Mutating an antibody Fv against an Actinomycetes cupin

Target, a cupin from Actinomycetes (possibly a single domain of it): MATTPAIPADSIRVGDSRTLRFEGAPHGSNVSFFLVTSGPGQGPGLHRHPYDETWTILEGEATIVVGEDSFVARAGDTAVAPADAWHRFTNTGTGTLRIVCIHASPVMIQEFAEQS

Starting Fv: VH: EVKLHQSGAELVNPGASVKISCKAPGYDLTEVFLEWVKQRPGHGLEWIGEIVPLFGKANYNEKFKDKATFTADTSSNTAYMQLSSLTSDDSAVYYCAKYPFDYWGQGTTVTVSS VL: DIELTQSPSSMYASLGERVTITCKASQDVLEILNWFQQKPGKSPKTLIYHADNLADGVPSRFSGSGSGQDYSLIISSLEFEDMGIYYCLQSFRLPYTFGGGTKLELK

The two are predicted to dock like this:
């Protein structure tokens, strides 16, 4: 049986950043994810998906907002934004945040609260 | 410029069903949140629910969950709302809109005869 | 469900007048609140989305403000074409809900 080779990190890099974006559909996967690398004070604006999103913190800490709830998550922690809930996170630590943001969909669908 | 186009007016008997279409020539609706809204004279606007056509999941206002069914045909870039078991309370103008409601359909008038 | 209370329910105003319409939510909607205009026989038209973002093609005399539970739509100088019914909508929490509307008529 032929297996799919590993996908090099550089092939899914977002621009010049250390952030990776994996879209599942072209690869036969039912999930997509970002592996975000961000500095203090950085994070996505408030947004929502028609599916749930699961975060796992690999390094650092983040303040996570889901709907009306706000909490801090640190390396090793996992949190979930249910489908349709407005959510965001911010690196509120002093160092690098590394966080896996798993989308329960082969296609990434996002609606941001702030648009240009 | 970009417009959502809805199917035409419907005159239907009580107990029947009607299916309203919504599409946008030249604009891809498959990955947007597509909203459905009801307007009766004297009752303002009511949100019926939403669907993301490519994902296929619909969210319904509980008030309408036994009345409305959303579907979409991504190959034709068309969304549909079916209203079932029609009564006089279902006589209204029905709109589709693209979130954040920056594009609206022209409306479809449904009249349920007595 | 989040209830939206618009004030006033109707009003008369003169050309050139500054008009303010308010929308109070029964709970915090985190600025995910939208404003629409509807003229007789027409579809609603979006004026402001997410509290203060002016929609494309909407005249700059329209603006939105607010946070938490309290939001306002402002017309800085009323024009004849601004007559109609104005609605707010929260899209923060399902089910989305509209305000009852504000009818704006020329005095």
């Amino acid at each position: 049986m032929a297996t799919t080779p590993a996908i090099p990190a550089d092939s899914i890099r977002v621009g010049d950043s250390r952030t990776l974006r994996f879209e599942g559909a072209p690869h036969g996967s039912n999930v997509s994810f970002f592996l975000v690398t961000s500095g203090p004070g950085q994070g996505p604006g408030l947004h929502r998906h028609p599916y749930d999103e699961t975060w796992t913190i690999l390094e650092g800490e983040a303040t996570i907002v889901v709907g009306e709830d706000s909490f801090v998550a640190r390396a090793g922690d996992t949190a979930v934004a249910p489908a349709d809930a407005w959510h965001r996170f911010t690196n509120t630590g002093t160092g690098t945040l590394r966080i896996v943001c798993i989308h329960a969909s082969p296609v990434m669908i996002q609606e941001f609260a702030e648009q240009s | 410029e970009v417009k959502l186009h809805q199917s035409g007016a419907e005159l239907v008997n009580p107990g029947a069903s009607v299916k309203i279409s919504c599409k946008a020539p030249g604009y891809d609706l498959t990955e947007v949140f597509l909203e459905w809204v009801k307007q009766r004279p004297g009752h303002g606007l009511e949100w019926i629910g939403e669907i993301v056509p490519l994902f296929g999941k619909a969210n319904y206002n509980e008030k309408f969950k036994d009345k409305a069914t959303f579907t979409a045909d991504t190959s034709s870039n068309t969304a549909y709302m079916q209203l079932s078991s029609l009564t006089s309370d279902d006589s209204a103008v029905y709109y589709c809109a693209k979130y954040p409601f920056d594009y609206w359909g022209q409306g479809t008038t449904v009249t349920v005869s007595s | 469900d989040i209830e939206l209370t618009q004030s006033p329910s109707s009003m008369y105003a003169s050309l050139g007048e500054r008009v303010t319409i308010t929308c109070k939510a029964s709970q915090d909607v985190l600025e995910i609140l939208n404003w629409f205009q509807q003229k007789p026989g027409k579809s609603p038209k979006t004026l402001i989305y997410h509290a203060d973002n002016l929609a494309d093609g909407v005249p700059s005399r329209f603006s939105g403000s607010g946070s938490g539970q309290d939001y306002s739509l402002i017309i800085s100088s009323l024009e004849f074409e601004d007559m109609g019914i104005y609605y707010c909508l929260q899209s923060f929490r399902l089910p989305y809900t509209f305000g009852g509307g504000t009818k704006l008529e020329l005095k």

The site is a set of target loops spanning L46 to Y51, G67 and E68, A83 to W86, and V107 to Q115. The heavy chain covers target P50 and pairs charges with R48 and D84, while the light chain lies against L46, E68, W86 and A113. Numbering is sequential along each chain. All structures and binding effects here are model predictions, not experimental findings. The starting Fv serves as the first lead.

Step 1. Heavy-chain F55W with light-chain L30K, H50W and Y96E is predicted to diminish binding sharply. In the current lead, F55 rests on target P50 and Y51, H50 hydrogen-bonds to the target A113 backbone, and Y96 to target R48. The variant has no reliable pose, so crowding by the tryptophans is only a guess.

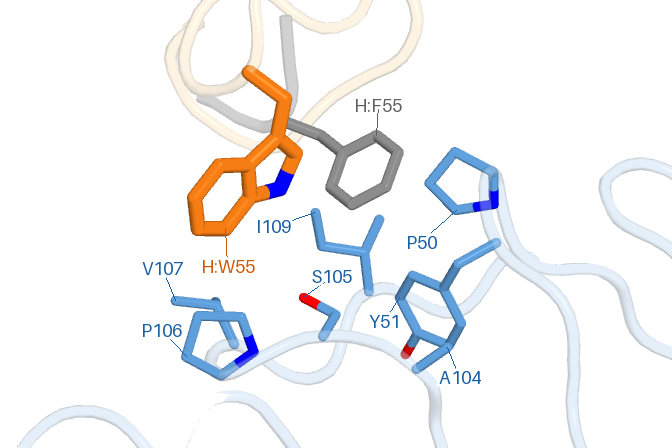
Heavy-chain F55W overlaid on the lead's pose near target P50 and Y51, with the old side chain gray, the new one orange and target residues blue. Here and below, any dashes link polar atoms that lie close in one sampled model; some don't hold up in repeat predictions, and the text doesn't count them.

Step 2. Heavy-chain F33N, E50D, F55I and Y99E together are predicted to diminish binding greatly, and the placement becomes uncertain. Three rings go at once: F33 from target R48, H49, P50 and E111, F55 from P50 and Y51, and Y99 from W86 and E111. An acid at 99 may also repel target E111.

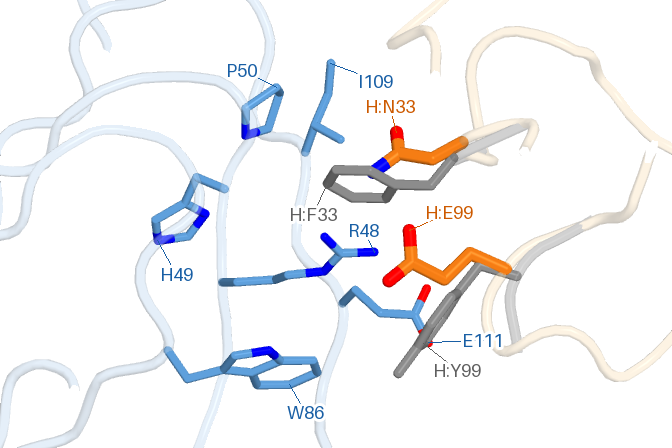
Heavy-chain F33N and Y99E overlaid on the lead's pose near target R48, P50, W86 and E111.

Step 3. With heavy-chain E50K, K57L, N59T and Y99R, predicted binding diminishes steeply. The current lead has salt bridges from E50 to target R48 and from K57 to target D84, which N59 also hydrogen-bonds. No dependable pose emerges, plausibly because both bridges are removed and two positive charges arrive near R48.

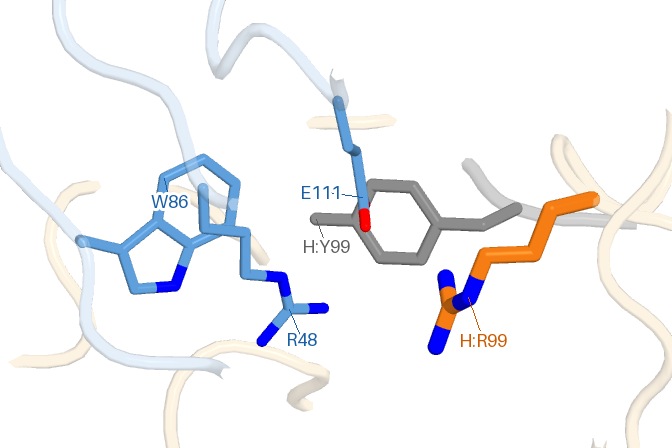
Heavy-chain Y99R with target R48, W86 and E111.

Step 4. Heavy-chain L54I plus light-chain Y49H and R93D is predicted to diminish binding severely. L54 touches target V107, and Y49 only grazes target Q115. The variant cannot be placed with confidence, but R93D is the natural suspect, since it turns a salt bridge with target E68 into a pairing of two acids.

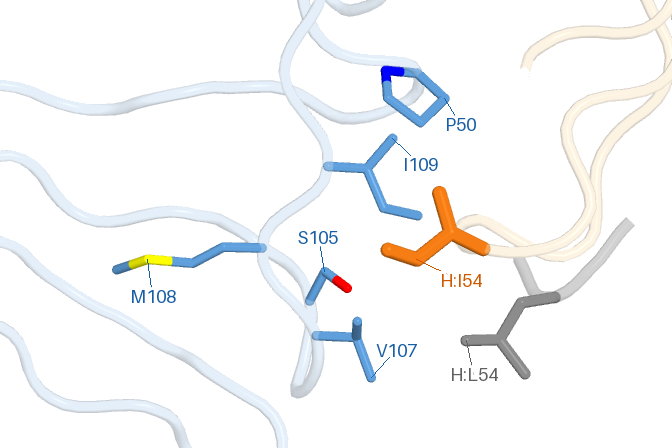
Heavy-chain L54I overlaid on the lead's pose near target V107 and I109.

Step 5. Combining heavy-chain F33W with light-chain Y49F, F92I and L94Q is predicted to diminish binding by a wide margin. Tryptophan may be too bulky where F33 meets target R48 and P50. Isoleucine may also cover target G67, E68 and W86 less well than F92 does. Without a settled pose, these explanations cannot be separated.

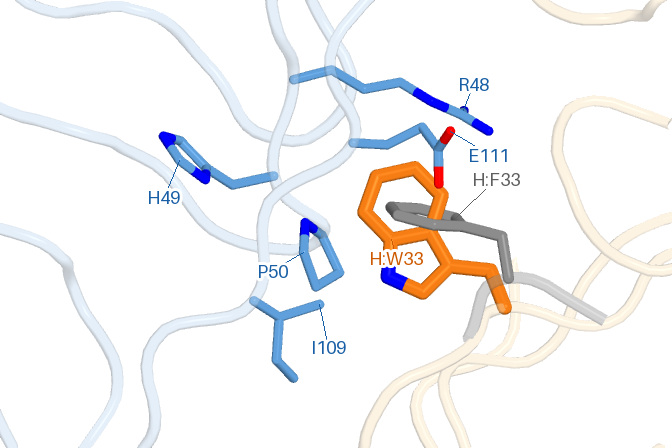
Heavy-chain F33W overlaid on the lead's pose near target R48, H49 and P50.

Step 6. Heavy-chain F33G with light-chain Q27T, I32R and Y49H is predicted to diminish binding, and the pose is unresolved. Glycine strips away the ring beside target P50. Arginine brings a charge to where I32 nestles against target L46, W86 and A113, a nonpolar patch likely to suit it poorly.

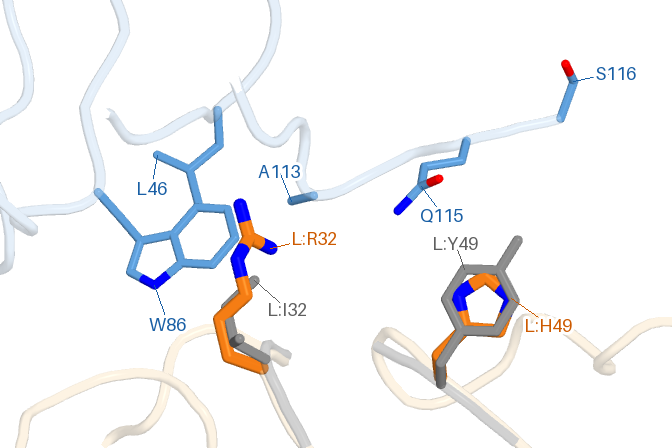
Light-chain I32R and Y49H overlaid on the lead's pose near target L46, W86, A113 and Q115.

Step 7. For heavy-chain F55S and light-chain Y49F, the model predicts greatly diminished binding and offers no trustworthy pose. Small, polar serine probably cannot replace the cover F55 gives target P50 and Y51. Y49 makes little contact, though its lost hydroxyl could still contribute.

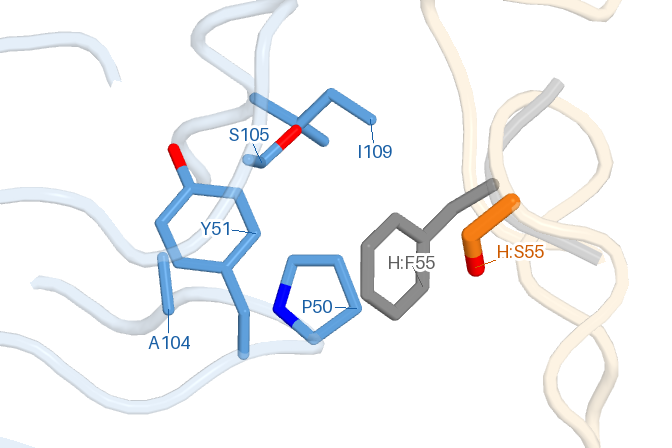
Heavy-chain F55S overlaid on the lead's pose near target P50 and Y51.

Step 8. Heavy-chain Y99L together with light-chain I32V and F92Y is predicted to diminish binding. All three original residues lean on target W86, so reshaping them together may loosen the fit around that ring. The new contacts are too uncertain to read.

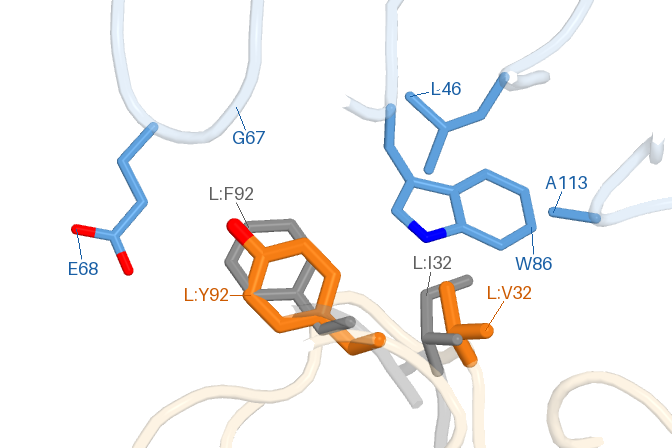
Light-chain F92Y and I32V with target L46, G67, E68 and W86.

Step 9. Heavy-chain K57R and light-chain I32P, Y49F and S91E are predicted to diminish binding heavily, leaving no convincing pose. Arginine keeps the charge that pairs with target D84. Likelier culprits are proline, which may distort CDR-L1, and glutamate, which adds bulk and charge where the S91 backbone hydrogen-bonds to target W86.

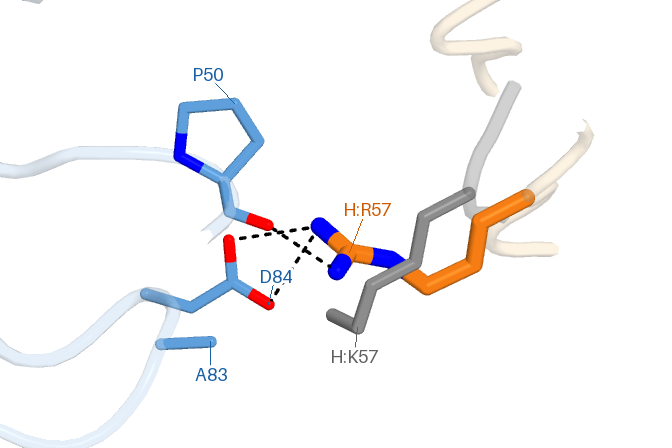
Heavy-chain K57R with target P50, A83 and D84.

Step 10. Heavy-chain E31Y and F33Y are predicted to boost binding, and this variant becomes the current lead. E31 only brushes the target, whereas Y31 settles on the hydrophobic target residues V107 and I109. Y33 keeps a ring against target R48 and P50 and adds hydrogen bonds to the H49 backbone and D84. These gains apparently outweigh the loss of the heavy-chain E35 and E50 salt bridges to R48 and of the V52 contact with I109.

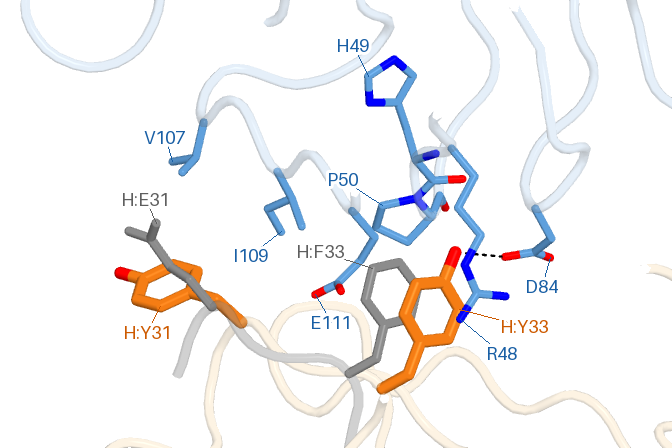
Heavy-chain F33Y and E31Y with target R48, H49, P50, D84, V107 and I109.

Step 11. Heavy-chain F55L with light-chain D28N and Y96F brings a predicted boost in binding, and all three are carried forward. L55 holds target P50 but lets go of Y51, F96 gives up the hydrogen bond to target R48, and position 28 has no lasting contact before or after. The benefit may be indirect: heavy-chain E50 regains its bridge to R48, while L54 and K57 pick up contacts with target V107 and P50, respectively.

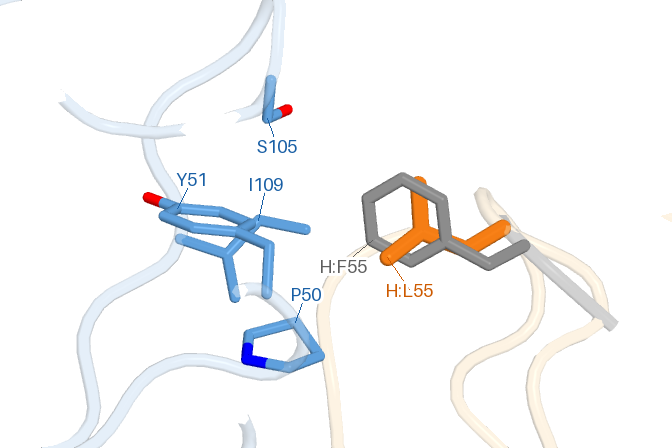
Heavy-chain F55L with target P50, Y51 and I109.

Step 12. Heavy-chain Y33V and L55F with light-chain L94G are predicted to diminish binding drastically. Valine offers neither the ring nor the hydroxyl that Y33 presents to target R48, H49, P50 and D84, and glycine removes the L94 contact with D84. The pose is indeterminate, but these losses seem likelier causes than restoring F55, which earlier leads accommodate.

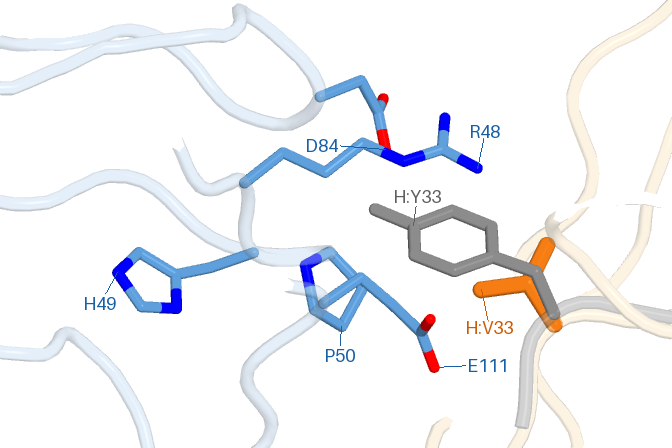
Heavy-chain Y33V overlaid on the lead's pose near target R48, H49, P50 and D84.

Step 13. Predicted binding diminishes sharply with light-chain Q27L, N28F, F92L and F96R, and no firm pose is found. Positions 27 and 28 have little or no contact in the current lead. F92L, however, takes the ring off target G67, E68 and W86, and F96R may place one arginine against another, target R48.

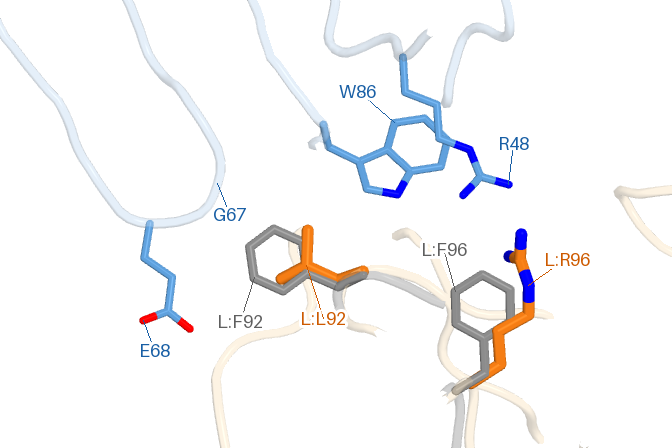
Light-chain F92L and F96R with target R48, G67, E68 and W86.

Step 14. Heavy-chain Y99S and light-chain I32L, S91G and R93K are predicted to boost binding, making this the current lead. S99 trades packing on target W86 and E111 for hydrogen bonds to R48 and E111. L32 keeps target L46 and W86 and reaches A113, G91 retains the backbone bond to W86, and K93 preserves the bridge to E68. Elsewhere, heavy-chain L55 gains target I109, light-chain H50 shifts its hydrogen bond from target A113 to E114, and F92 leaves W86. No single mutation can be credited.

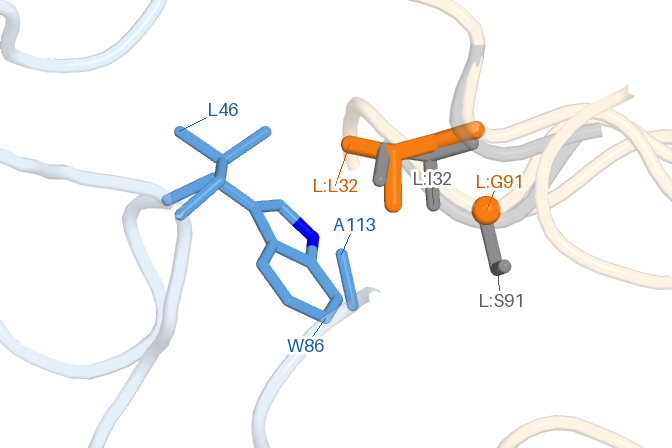
Light-chain I32L and S91G with target L46, W86 and A113.

Step 15. Heavy-chain Y33F and L54G with light-chain F96W are predicted to leave binding about the same, so the current lead stays. F33 keeps its packing but loses the hydrogen bonds to target H49 and D84, and G54 gives up target V107 and I109. W96 lies on target R48, as F96 does. New contacts may compensate, from heavy-chain Y31 to target I109 and from light-chain Y49 and L94 to E114 and D84.

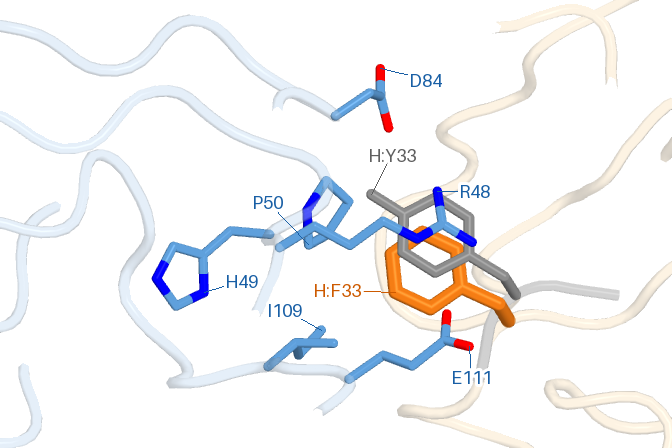
Heavy-chain Y33F with target R48, H49, P50 and D84.

The best design is the step 14 variant, which carries heavy-chain E31Y, F33Y, F55L and Y99S and light-chain D28N, I32L, S91G, R93K and Y96F. It is predicted to bind far better than the start, with moderate confidence in the modelled interface.

Its sequence: VH: EVKLHQSGAELVNPGASVKISCKAPGYDLTYVYLEWVKQRPGHGLEWIGEIVPLLGKANYNEKFKDKATFTADTSSNTAYMQLSSLTSDDSAVYYCAKSPFDYWGQGTTVTVSS VL: DIELTQSPSSMYASLGERVTITCKASQNVLELLNWFQQKPGKSPKTLIYHADNLADGVPSRFSGSGSGQDYSLIISSLEFEDMGIYYCLQGFKLPFTFGGGTKLELK

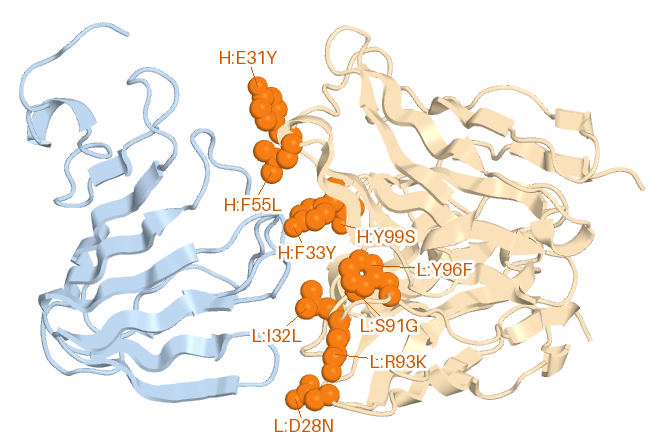
The whole final complex, with the target pale blue, the binder pale orange and side chains that differ from the start as orange spheres.

On the heavy chain, the predictions favor tyrosine or phenylalanine at 33 against target R48 and P50, and hydrophobic side chains at 31 and 55 over target V107, I109 and P50. They favor acids at 35 and 50 for target R48, K57 and N59 for target D84, and serine at 99 between target R48 and E111.

On the light chain, they favor leucine at 32 on target L46, W86 and A113, and a small residue at 91, whose backbone bonds to W86. Phenylalanine at 92 and a positive charge at 93 suit target G67 and E68, while a ring at 96 suits target R48.

The predictions argue against like charges facing target R48, E68 or E111, a nonaromatic residue or tryptophan at heavy-chain 33, and arginine or proline at light-chain 32. Every mutation is tested alongside others, so each of these preferences remains an inference.